# Varying a minibinder against PTS ascorbate transporter subunit IIB

Our target is the bacterial PTS ascorbate transporter subunit IIB.

Target sequence: MKITVVCGNGLGTSLMMEMSIKSILKDLSVSADVDHVDLGSAKGTPSDIYVGTKDIAEQLAAQSVAGKIVALENMIDKKAMRERLSVVLTELGAL

Starting sequence of the 88-residue binder: SRRMMEFMIRTLKEEAREQGDEPLYRAFQKILRYFREGKLKSRRSVERYFWKAYYEALKETGAEDSEEAREMAEQYLEVLIGIFEPLQ

Every structure and every shift in binding that follows is a computed prediction, not a laboratory measurement.

## 1. I83V

With I83V in place, in its fourth helix, the binder plausibly binds about as well as the starting design, according to the prediction. Valine is a little shorter than isoleucine, but neither version settles into a reliable position on the target, so we have no contacts to compare. The starting design remains our template, the best design so far and the one on which the next candidate is built.

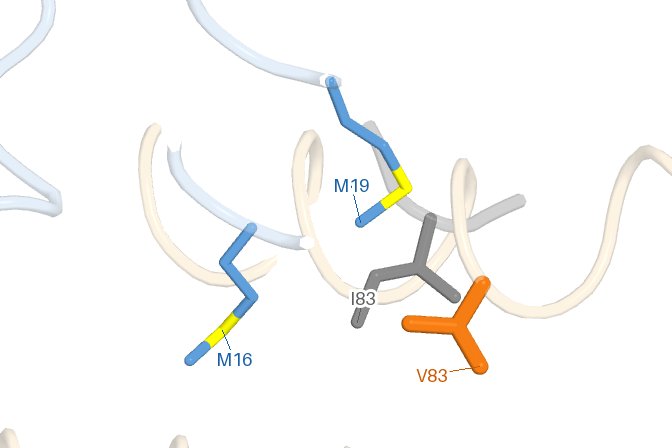
The I83V change near target M16 and M19, with the old side chain in gray, the new one in orange and the target's residues in blue. Only one of the repeated predictions is pictured each time, with dashes for its possible hydrogen bonds; the description keeps to bonds found in a majority of the models.

## 2. G82D

Here G82D, one position earlier in the same helix, raises predicted binding sharply. With glycine, the binder has no dependable placement. With aspartate, we see a defined interface, where the new side chain lies against target M19 and forms a salt bridge with target K78.

That charge pair probably helps fix the binder's orientation, and replacing a flexible glycine may also steady the helix. This candidate becomes the template.

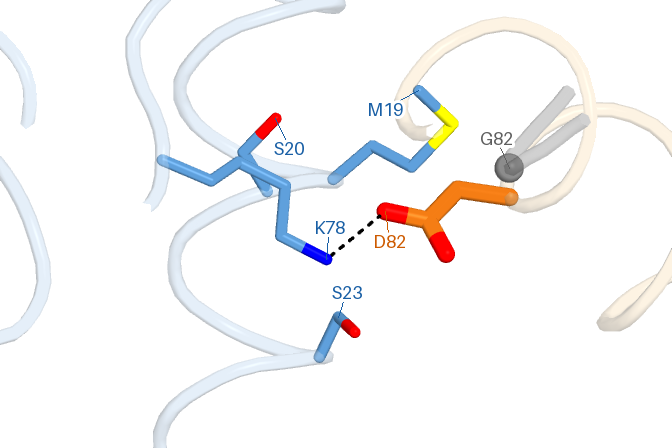
The G82D change, shown with target M19, S20, S23 and K78.

## 3. M8Q

For M8Q, in the binder's first helix, the model predicts impaired binding. The methionine reaches across target L15, M16 and M19, a hydrophobic patch on a helix, while glutamine keeps only M16. The two side chains are similar in length, so the likely problem is a polar amide on a greasy surface. We keep the template.

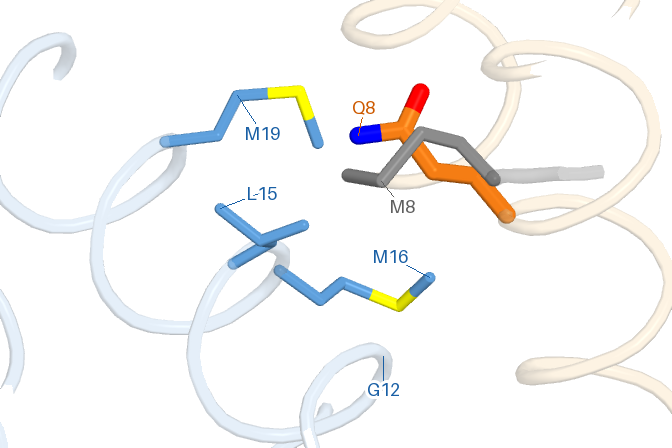
The M8Q change, shown with target G12, L15, M16 and M19.

## 4. F7E

Once F7E is in the sequence, affinity is expected to be lower. In the template, this first-helix ring rests on target G12 and L15. Glutamate only grazes G12, and a new contact between binder T11 and target M75 evidently does not compensate.

Think about what a glycine offers: exposed backbone that a flat ring can cover, and that a charged group probably suits less well. The binder keeps F7.

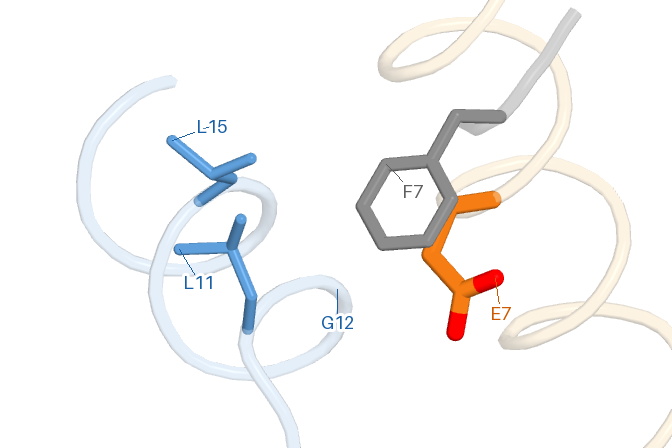
The F7E change beside target L11, G12 and L15.

## 5. Q75E

With Q75E introduced in the fourth helix, the binder's computed affinity falls. Both side chains touch D77, in a target loop, and they have nearly the same shape. But glutamate brings a negative charge close to that aspartate, so repulsion is the natural reading. We leave this change behind.

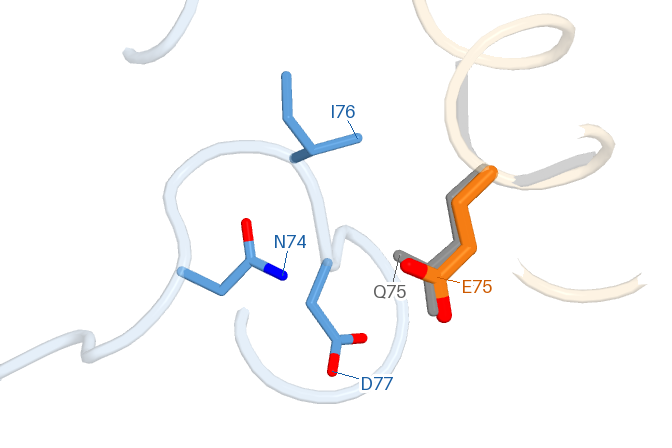
The Q75E change beside target N74, I76 and D77.

## 6. T11A

With T11A in its first helix, the modelled binder plausibly holds the target about as well as the template does. Alanine touches target G12 and M16, just as threonine does, which suggests that the hydroxyl and extra bulk add little in this setting. The template keeps its threonine.

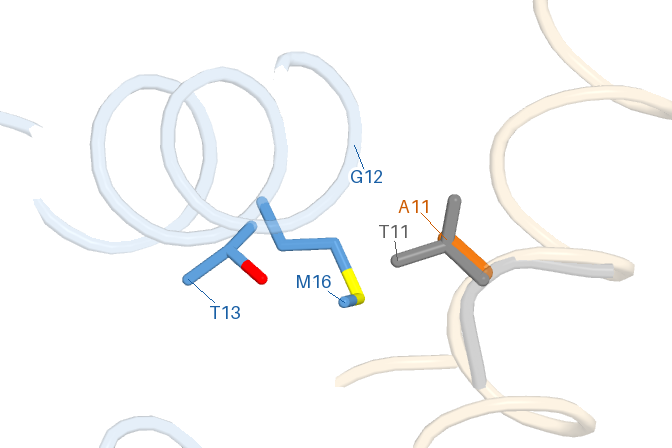
The T11A change, shown with target G12, T13 and M16.

## 7. P86Q

Here P86Q, near the end of the fourth helix, greatly raises predicted binding. Proline makes no lasting contact with the target. Glutamine leans against target M19 and hydrogen-bonds to its backbone.

The surroundings adjust as well. Binder L87 now meets target M19, binder M8 and D82 let go of it, and D82 reaches target S23. The gain may come from the new hydrogen bond, from relieving the helix of a proline, or from both. We carry P86Q forward alongside G82D.

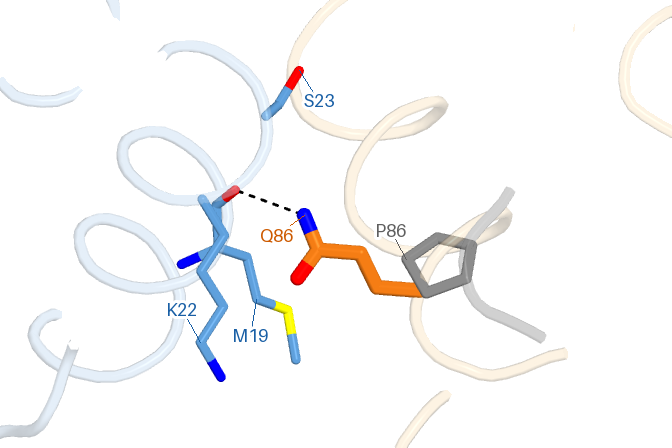
The P86Q change, shown with target M19, K22 and S23.

## 8. Q86H

The prediction for Q86H is weaker binding than the new template's. Histidine still touches target M19 and also reaches target K22, while binder M8 regains M19. However, the backbone hydrogen bond is gone.

Notice that neither residue is a proline, so glutamine seems to contribute something of its own, probably a flexible amide that can find the backbone where the stiffer ring does not. Q86 stays in the template.

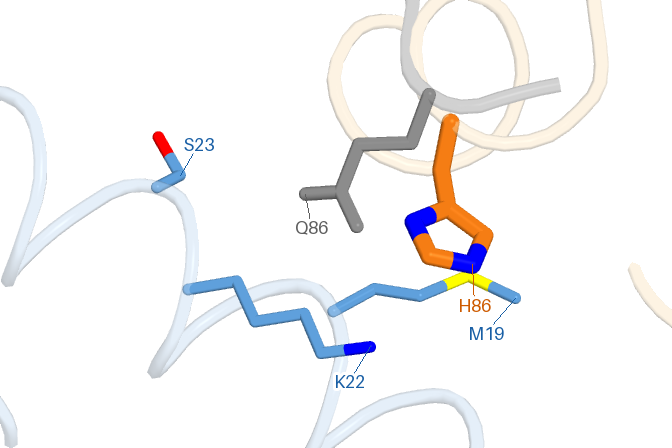
The Q86H change beside target M19, K22 and S23.

## 9. K41R+Q88N

Once K41R+Q88N is in the sequence, we get essentially unchanged predicted affinity. Both positions lie in loop regions of the binder, and neither engages the target consistently, before or after. Each swap also preserves the side chain's character, positive in one case and an amide in the other. Neither is carried forward.

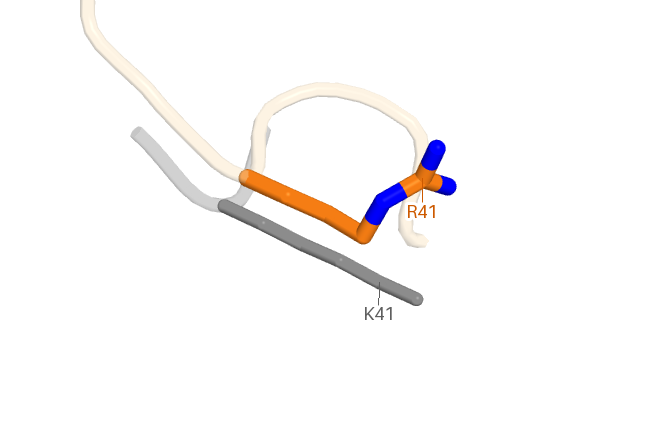
The K41R change, with no target residue close enough to be drawn.

## 10. Q75I+L87N

With Q75I+L87N introduced, both in the fourth helix, computed affinity falls steeply. Isoleucine keeps glutamine's contacts with target I76 and D77, but asparagine hardly reaches target M19, where leucine sits snugly.

Elsewhere, binder M8 and V79 lose target M16, and binder D82 loses its hydrogen bond to target S23. Binder T11 and D82 pick up target M16 and M19, respectively. Losing the hydrophobic leucine is a reasonable suspect, but we cannot separate the two changes, and the template takes neither.

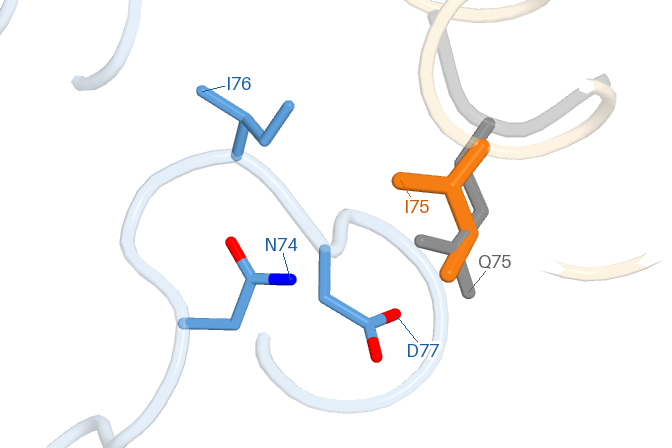
The Q75I change, shown with target N74, I76 and D77.

## 11. E15M+M72K

With E15M+M72K in place, the binder plausibly binds better, going by the prediction. In the first helix, E15 touches only target I76, whereas methionine spans target T13, M16 and I76. Binder L12, meanwhile, gives up target M16. Position 72, in the fourth helix, has no persistent target contact as either residue.

A flexible hydrophobic chain seems well suited to the space between the target's helix and loop, although no candidate tests either change alone. Both enter the template.

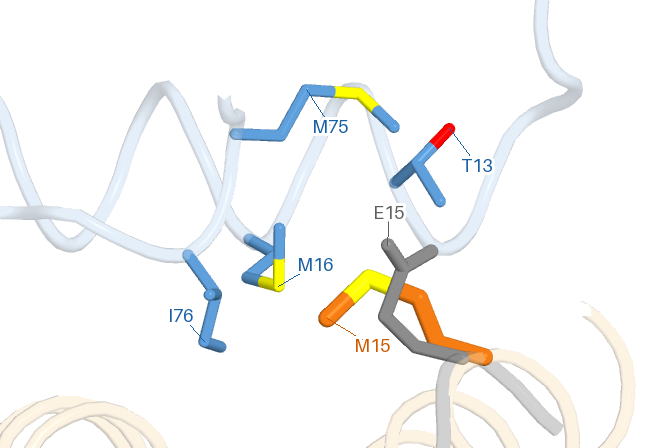
The E15M change among target T13, M16, M75 and I76.

## 12. M8S

Here M8S lowers predicted binding by a wide margin. The template's methionine covers target L15 and M16, and serine makes no sustained contact at all. Binder L12 returns to target M16, while binder D82 slips away from target S23. Serine is presumably too short and too polar for this patch, so we keep methionine.

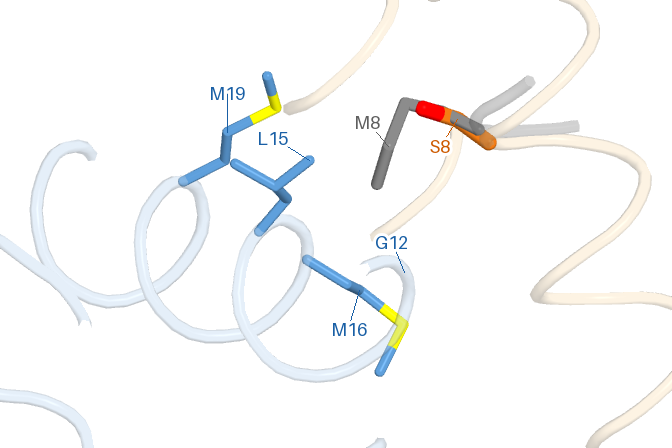
The M8S change beside target G12, L15, M16 and M19.

## 13. Q75N

For Q75N, the model gives more or less unaltered binding. The shorter amide keeps target I76 and drops target D77, so that second contact appears dispensable. Set this beside Q75E, and avoiding a negative charge near D77 seems to matter more than touching it. The template stays as it is.

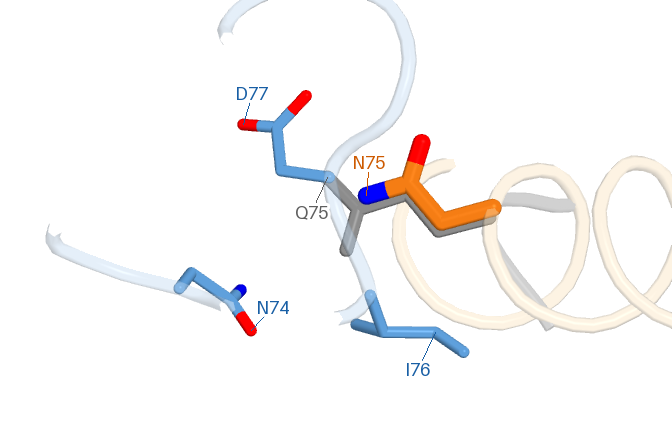
The Q75N change near target N74, I76 and D77.

## 14. T11A+A57G

Once T11A+A57G is in the sequence, affinity is predicted to be lower. In this template, binder T11 touches target G12 and T13, and alanine retains only G12. Binder D82 also loses its close packing with target S23 and K78, while binder L12 gains target M16.

Position 57, in the binder's third helix, has no stable target contact either way, though glycine could loosen that helix. Recall that T11A alone is about neutral, but on an earlier template, so we cannot assign the loss to either change. We keep neither.

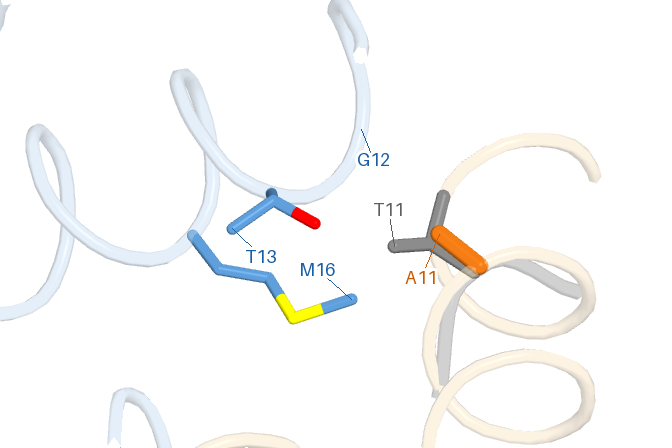
The T11A change near target G12, T13 and M16.

## 15. M8V

With M8V introduced, the binder's modelled affinity drops sharply. Valine just brushes target M16, where methionine lies across both L15 and M16. Binder M4 and F7 take up target L15, binder T11 trades target T13 for M16, and binder V79 loses M16.

So being hydrophobic is apparently not enough here, and a short, branched side chain seems to lack the reach. The template is unchanged.

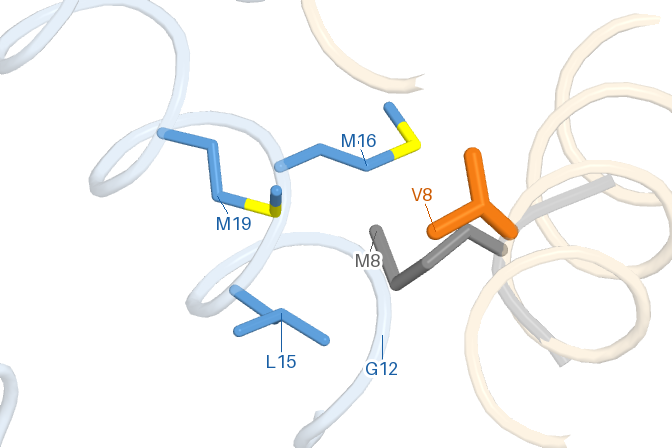
The M8V change, shown with target G12, L15, M16 and M19.

## 16. V79E

With V79E in its fourth helix, the binder plausibly binds far worse, as modelled. Glutamate keeps valine's contacts with target M16 and I76 and even adds a hydrogen bond to target S20, though binder D82 loses its packing against target K78.

The contacts alone hardly explain so large a loss. The likely cost is burying a charge between hydrophobic side chains, which the hydrogen bond would not repay. We stay with valine.

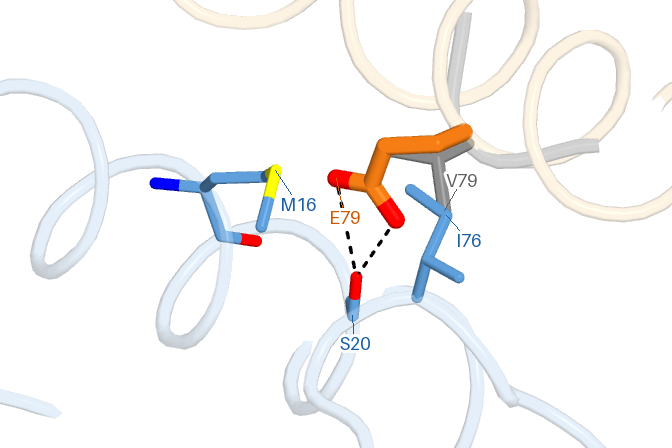
The V79E change among target M16, S20 and I76.

## 17. M8Q

Here M8Q, now made on the current template, lowers predicted binding again. Glutamine hydrogen-bonds to the backbone of target G12 and touches target M19, but it abandons methionine's partners, target L15 and M16. Binder D82 also loses its packing with target S23. A polar bond appears to be a poor trade for covering that patch, and the change is not kept.

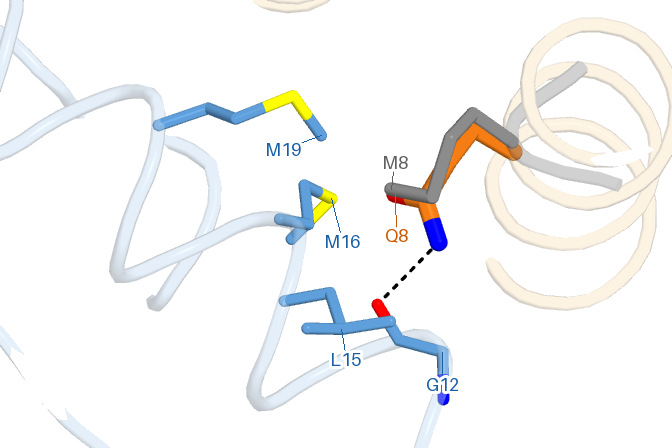
The M8Q change near target G12, L15, M16 and M19.

## The resulting complex

The best design overall carries E15M+M72K+G82D+P86Q. It ranks far above the starting design, and its interface is predicted with confidence.

Its sequence: SRRMMEFMIRTLKEMAREQGDEPLYRAFQKILRYFREGKLKSRRSVERYFWKAYYEALKETGAEDSEEAREKAEQYLEVLIDIFEQLQ

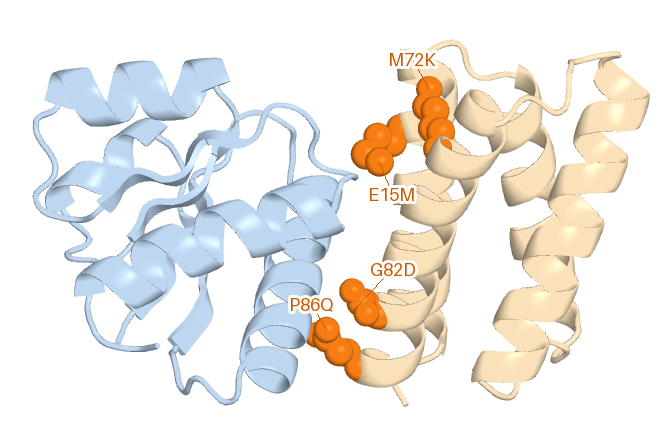
The whole final complex, with the target in pale blue, the binder in pale orange and the side chains that differ from the start as orange spheres.

## What this target wants from a binder

The predictions favor a hydrophobic center, with the binder's first and fourth helices covering target L15, M16, M19 and I76. On the first helix, they favor a long, nonpolar side chain at position 8, where methionine outranks glutamine, serine and valine, and phenylalanine over glutamate at position 7, against target L11 and G12. Binder M15 bridges the target's helix and loop, though its benefit is seen only together with M72K. On the fourth helix, the hydrophobic V79 sits against target M16 and I76, binder Y76 also meets I76, and binder I83 and L87 cover target M19.

Around that center, the predictions favor well-placed polar groups: an aspartate at binder position 82 that pairs with target K78 and hydrogen-bonds to target S23, and a glutamine at 86 that reaches the backbone of target M19. Binder E78 also forms a salt bridge with target K78, and either neutral amide serves at binder position 75.

What they disfavor is shortening the side chain at binder position 8 or making it polar, putting an acid at 7 or 79, placing a negative charge beside target D77, and giving up the backbone hydrogen bond made from position 86.